Client: The target is the serine protease inhibitor from Lentinula edodes: SLETGRYLIHNGNNIVSRNLAEDRSLNPKRIVLLEPTDKIQLTWIIEKSGDEYILNNRGAPTAHIEDHVFALLIHQEGATKWSIEAVPRHGRNAYIIKGSDGKGWVAPDKAGEQIIYRTLIVGPSEPPTFPLNQVFQIIKLE

The starting minibinder is: MREIIKKIIELLEKGVEILEKASEKVEDSDLSEEDKIKGKAQLNYIKGDFEMLVEILEFYLKNN

Structure prediction before any mutation:
Amino acid sequence: SLETGRYLIHNGNNIVSRNLAEDRSLNPKRIVLLEPTDKIQLTWIIEKSGDEYILNNRGAPTAHIEDHVFALLIHQEGATKWSIEAVPRHGRNAYIIKGSDGKGWVAPDKAGEQIIYRTLIVGPSEPPTFPLNQVFQIIKLE
Amino acid sequence: MREIIKKIIELLEKGVEILEKASEKVEDSDLSEEDKIKGKAQLNYIKGDFEMLVEILEFYLKNN
């Protein structure tokens, strides 16, 4: 299981975070897939809360709103408590990020697009495998 | 150069503390509950910016 701490989150070669450039309103901010660059990646603060986790980016906890993942700048009591399941068959730092109702994080097809919150697909093998757009690398920082 | 950058990091970290104290003052104020929520959110947004700048500068120090 993950400790409380600082992390990077990736899907494939792409970064998962808020954009560096956002409007300055207090509206929810999109969690997006970004191309790798020589620019710094925004770190996540993951807070363990029992068997669940709060995922914070740029100081704001995340939640699902309809079919997408956002960071909440206000009304943060509505943040989602995520379940994070290790899937070591997909690699050392590989995880599924789940909400309730069988849904979880799904990477979009293209960088620049928002992380999707959708019913997760489980592969038929034993132990199960998962589509790669549902598998996230969560890498602890020192 | 490294000394200047370390000093800037120190100032940004002090800024984070100031923003946290400002948020407490907003909570303890006579503002409406809605205005307290918005005020604390704006202060937290600025705090996040300072934390991001610290990360950028720390990355620079590690790579130079």
């Amino acid at each position: 299981s993950l400790e409380t701490g600082r992390y990077l989150i990736h899907n494939g070669n792409n970064i998962v975070s808020r954009n560096l450039a956002e409007d300055r309103s207090l509206n929810p901010k999109r969690i997006v897939l970004l191309e790798p660059t020589d620019k710094i990646q925004l770190t996540w603060i993951i807070e363990k809360s029992g068997d669940e986790y709060i995922l914070n980016n740029r100081g704001a906890p995340t939640a699902h709103i309809e079919d997408h993942v956002f960071a909440l700048l206000i009304h943060q009591e509505g943040a989602t408590k995520w379940s994070i399941e290790a899937v070591p068959r997909h690699g050392r730092n590989a995880y599924i990020i789940k909400g309730s109702d069988g849904k979880g994080w799904v990477a979009p097809d293209k960088a620049g697009e928002q992380i999707i919150y959708r019913t997760l697909i489980v592969g038929p093998s034993e132990p199960p495998t998962f589509p790669l757009n549902q598998v996230f690398q969560i890498i602890k920082l020192e | 150069m490294r000394e200047i950058i370390k000093k800037i990091i120190e100032l940004l970290e002090k800024g984070v503390e100031i923003l946290e104290k400002a948020s407490e003052k907003v909570e303890d104020s006579d503002l409406s509950e809605e205005d307290k929520i918005k005020g604390k959110a704006q202060l937290n947004y600025i705090k996040g910016d300072f934390e991001m700048l610290v990360e950028i500068l720390e990355f620079y120090l590690k790579n130079n």

Consultant: All structures and effects on binding here are computational predictions, not measurements.

Client: What do Ala41Phe and Tyr45Trp do to the binder?

Consultant: Together they are predicted to impair binding, so the start remains the baseline. Originally, binder Ala41 touches target Leu26, while binder Tyr45 hydrogen-bonds to target Glu22 and the Asp23 backbone. The candidate cannot be placed reliably. Crowding or lost hydrogen bonds could be responsible, but neither mutation can be singled out.

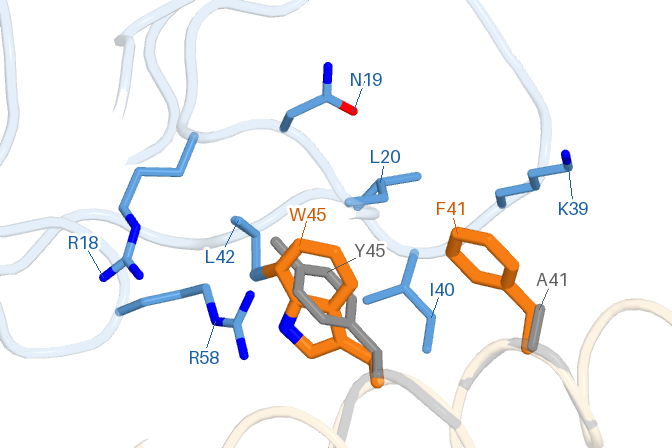
Ala41Phe and Tyr45Trp, with the old binder overlaid on the new pose, old side chains gray, new ones orange, and target residues including Leu20, Ile40 and Arg58 blue. These views use one predicted model apiece and draw its polar contacts as dashes; only those that persist from model to model count as bonds in the text.

Client: How about Ile37Thr?

Consultant: Predicted affinity is slightly higher, making this the baseline. Both side chains rest against target Ile74 from the binder's second helix, so the contacts don't explain the gain.

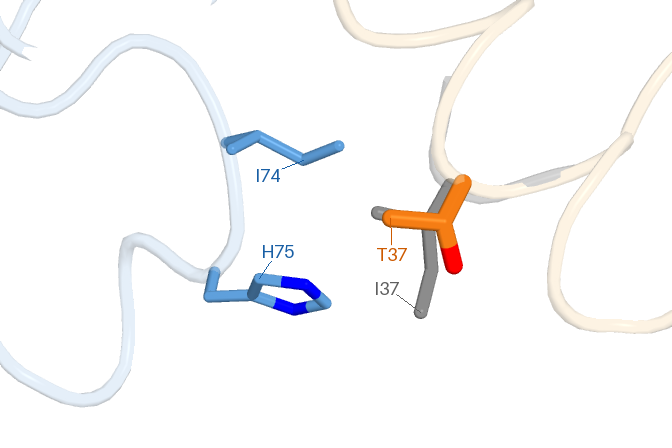
Ile37Thr beside target Ile74 and His75.

Client: And Thr37Met with Gly48Tyr?

Consultant: The pair is predicted to boost binding and is carried forward. Met37 reaches target His75 as well as Ile74. Tyr48 lies against target Arg58 and Gly59, where glycine only grazed Arg58. The added surface may outweigh losses elsewhere, including binder Asn44's hydrogen bond to the target Gly59 backbone.

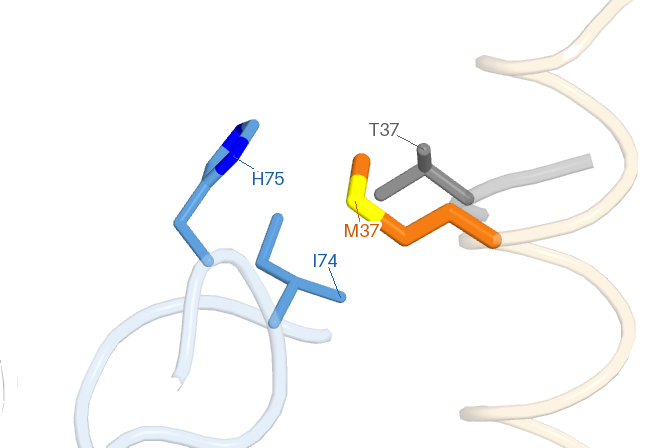
Thr37Met near target Ile74 and His75.

Client: What happens with Tyr45His?

Consultant: It is predicted to diminish binding slightly, so the baseline stays. Histidine still touches target Arg24 and Leu73, but gives up the Lys29 contact and the hydrogen bonds to Glu22 and Asp23. Binder Asp49 also loses its salt bridge to target Arg58. These losses may matter in this particular sequence.

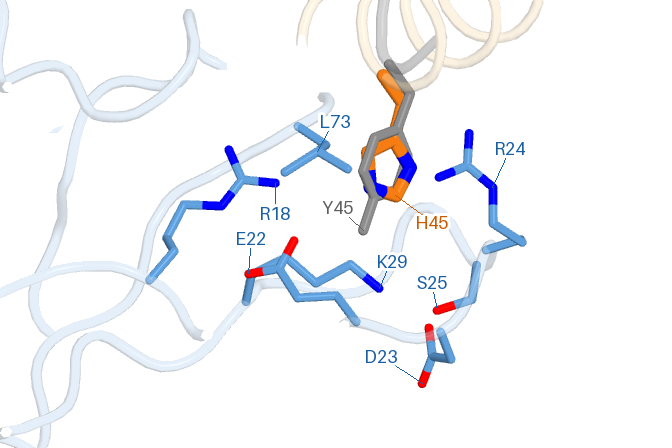
Tyr45His among target Glu22, Asp23, Arg24 and Leu73.

Client: What about Lys38Tyr plus Met52Phe?

Consultant: Predicted affinity is about the same, and neither is adopted. Tyr38 keeps lysine's contact with target Leu26 and adds Ile74, which binder Met37 lets go. Phe52 retains target Leu20, Ile40 and Arg58 and adds Leu42. Touching more residues brings no clear advantage here.

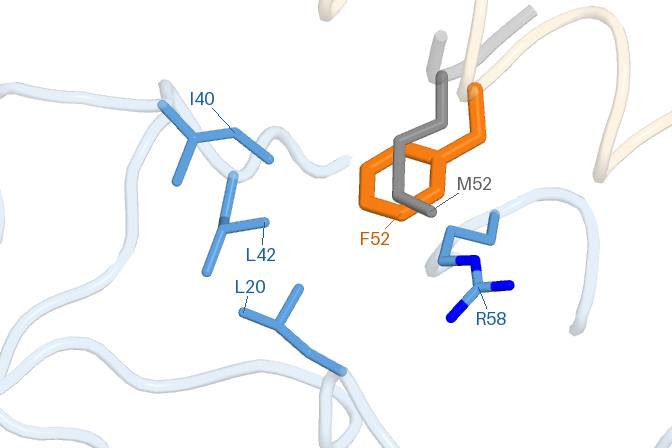
Met52Phe with target Leu20, Ile40, Leu42 and Arg58.

Client: How does Ile56Asp fare?

Consultant: Predicted affinity is far lower, and the candidate is dropped. Binder Ile56 sits against target Ile40, whereas the aspartate version has no dependable bound arrangement. A likely reason is the cost of stripping water from a charged group beside a hydrophobic side chain.

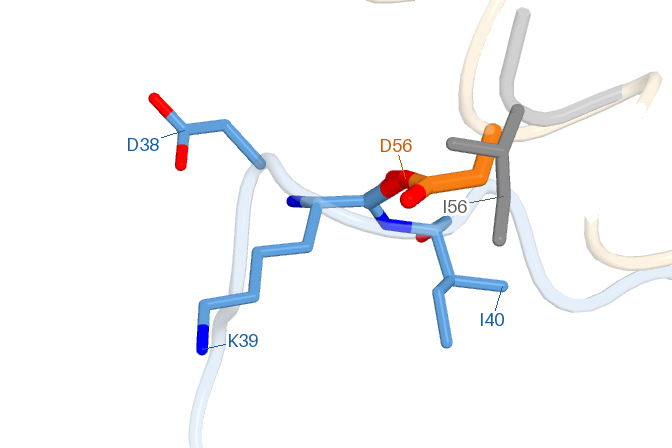
Ile56Asp near target Asp38, Lys39 and Ile40.

Client: And Ala41Ile together with Phe59Gln?

Consultant: They are predicted to impair binding severely, so the baseline holds. There, Ala41 meets target Leu26, and Phe59 meets target Lys39 and Gln41. The candidate's placement is uncertain. Branched isoleucine might crowd the interface, glutamine might poorly replace a flat nonpolar ring, or both.

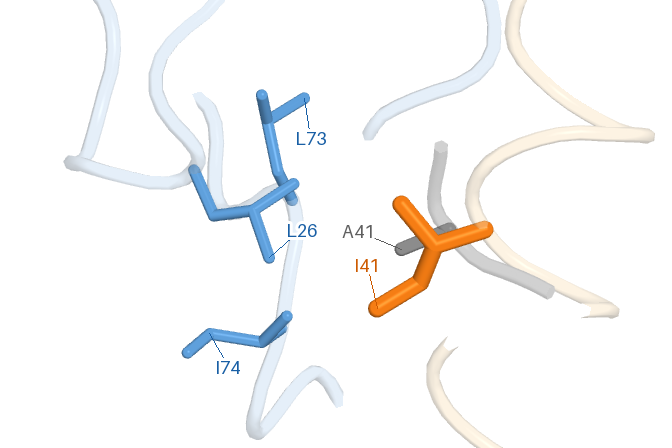
Ala41Ile with target Leu26, Leu73 and Ile74.

Client: What comes of combining Met37Glu, Lys38Tyr, Tyr45His and Ile46Tyr?

Consultant: Predicted binding is essentially unchanged, as is the baseline. Glu37 trades methionine's nonpolar contacts for a hydrogen bond to the target His75 backbone, near the like-charged Glu77. Tyr38 adds target Ile74, and Tyr46 leans on target Arg24, but His45 lacks tyrosine's hydrogen bonds. Gains and losses may cancel.

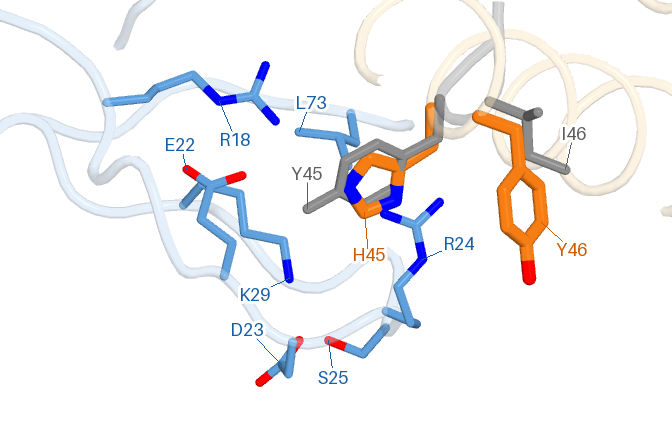
Tyr45His and Ile46Tyr near target Asp23, Arg24 and Leu73.

Client: And Met37Glu, Lys38Tyr, Gln42Tyr and Tyr45His?

Consultant: This set is predicted to improve binding and becomes the baseline. Glu37 hydrogen-bonds to the target His75 backbone while staying against Ile74 and His75, despite nearby Glu77. Tyr38 spans target Leu26 and Ile74, and Tyr42 takes over glutamine's contact with Leu26. His45 keeps the bond to the target Asp23 backbone, and binder Glu55 gains one to the target Gln41 backbone. A ring at position 42 may cover the leucine better, but this candidate also differs from the previous one in retaining Ile46.

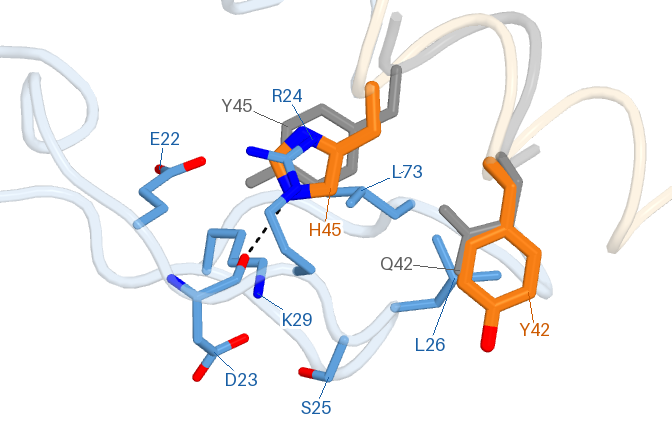
Tyr45His and Gln42Tyr beside target Asp23, Arg24, Leu26 and Leu73.

Client: What does the reversal Tyr48Gly do?

Consultant: Predicted affinity hardly moves, and Tyr48 stays. Glycine gives up most contact with target Arg58 and Gly59, while binder Glu55 gains a salt bridge to target Arg6 and a hydrogen bond to the Thr43 backbone. Either these compensate or the ring contributes little here.

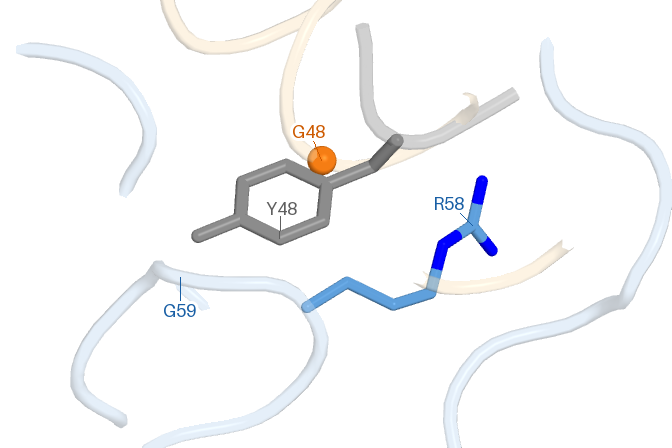
Tyr48Gly next to target Arg58 and Gly59.

Client: And the reversal His45Tyr?

Consultant: It is predicted to diminish binding, so His45 remains. Tyrosine regains the hydrogen bond to target Glu22 and contact with Lys29. However, binder Glu37 no longer nestles against target Ile74 and His75, and binder Glu55 leaves target Ile40. Since tyrosine was slightly favored earlier, the preference apparently depends on the surrounding binder residues.

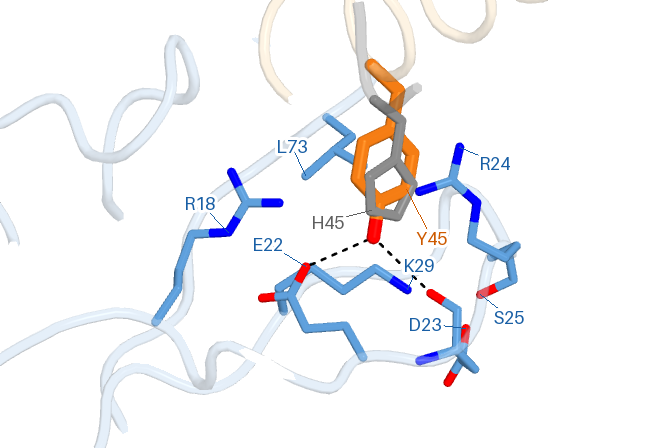
His45Tyr among target Glu22, Asp23, Arg24 and Lys29.

Client: How about Glu34Lys with Ile46Tyr?

Consultant: Predicted affinity is lower, and both are discarded. Neither residue at binder position 34 contacts the target steadily. Tyr46 engages target Arg24, which isoleucine only brushes, but binder His45 loses its bond to target Asp23 and binder Ile56 slips off target Ile40.

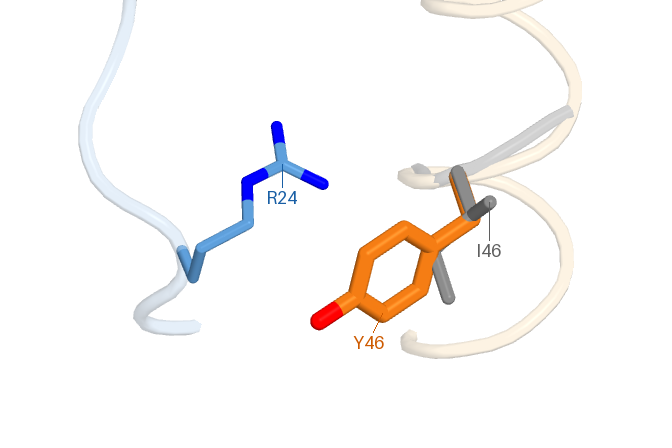
Ile46Tyr beside target Arg24.

Client: What about Ile46Tyr alone?

Consultant: That too is predicted to impair binding, so Ile46 stays. The ring again meets target Arg24, while binder Met52 loses target Leu20 and binder Glu55 loses its bond to target Gln41. Accommodating it may shift the helix at the expense of other contacts.

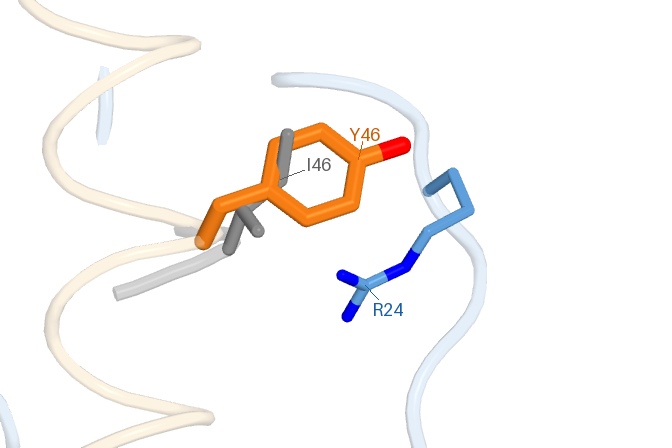
Ile46Tyr and target Arg24 in close-up.

Client: What does Glu55Thr change?

Consultant: It lowers predicted affinity and is not kept. Threonine still touches target Ile40 but lacks the hydrogen bond to the Gln41 backbone, plausibly because it is too short.

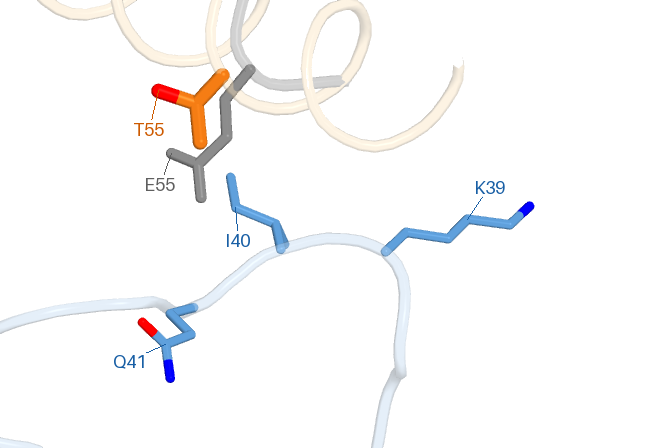
Glu55Thr near target Lys39, Ile40 and Gln41.

Client: And Ile18Leu with Tyr48Gly?

Consultant: Predicted binding is about level, leaving the baseline in place. Position 18, in the binder's first helix, makes no lasting target contact either way. Removing Tyr48 again sacrifices contact with target Arg58 and Gly59, and binder Glu55 again pairs with target Arg6 amid other shifts. The ring seems dispensable in this setting.

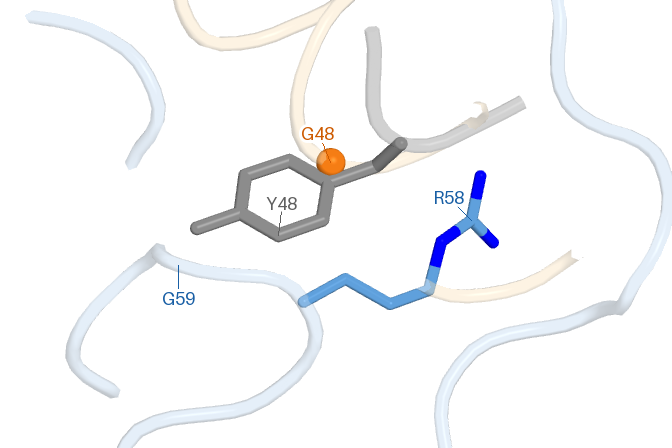
Tyr48Gly with target Arg58 and Gly59.

Client: Which design is best overall?

Consultant: The one carrying Ile37Glu, Lys38Tyr, Gln42Tyr, Tyr45His and Gly48Tyr relative to the start. Its predicted affinity is far higher than the starting design's, with moderate confidence in the modelled interface.

Its sequence is: MREIIKKIIELLEKGVEILEKASEKVEDSDLSEEDKEYGKAYLNHIKYDFEMLVEILEFYLKNN

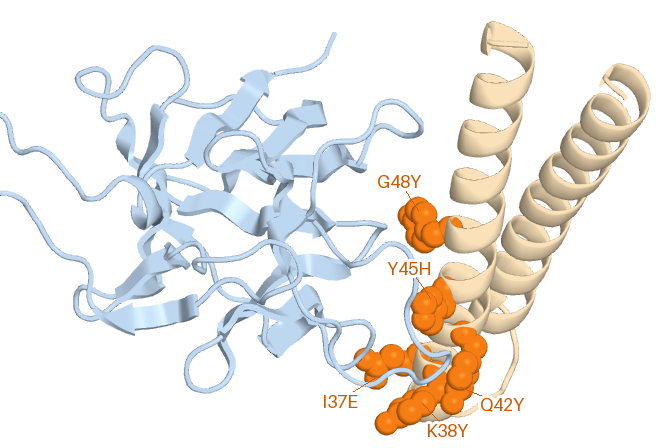
The final complex, with the target pale blue, the binder pale orange and side chains differing from the start as orange spheres.

Client: So what does this target want from a binder?

Consultant: The predictions favor a helix that covers exposed hydrophobic side chains and hydrogen-bonds to nearby backbone. At one end, binder Tyr38, Tyr42 and a small Ala41 gather around target Leu26, while binder Glu37 meets target Ile74 and His75. These choices are supported only in combination.

In the middle, binder His45 bonds to target Asp23 and is preferred to tyrosine in the final setting. Binder Asp49 pairs with target Arg24, and position 48 accepts glycine or tyrosine.

At the other end, the predictions favor hydrophobic Ile56 against target Ile40, and a Glu55 long enough to reach the target Gln41 backbone. Binder Met52 and Phe59 supply nonpolar surface alongside.

They argue against aspartate at 56, threonine at 55 and, in the final setting, tyrosine at 46. Bulk at 41 is also suspect, although it appears only alongside Tyr45Trp or Phe59Gln. A new contact has to be weighed against what it disturbs along the rest of the helix.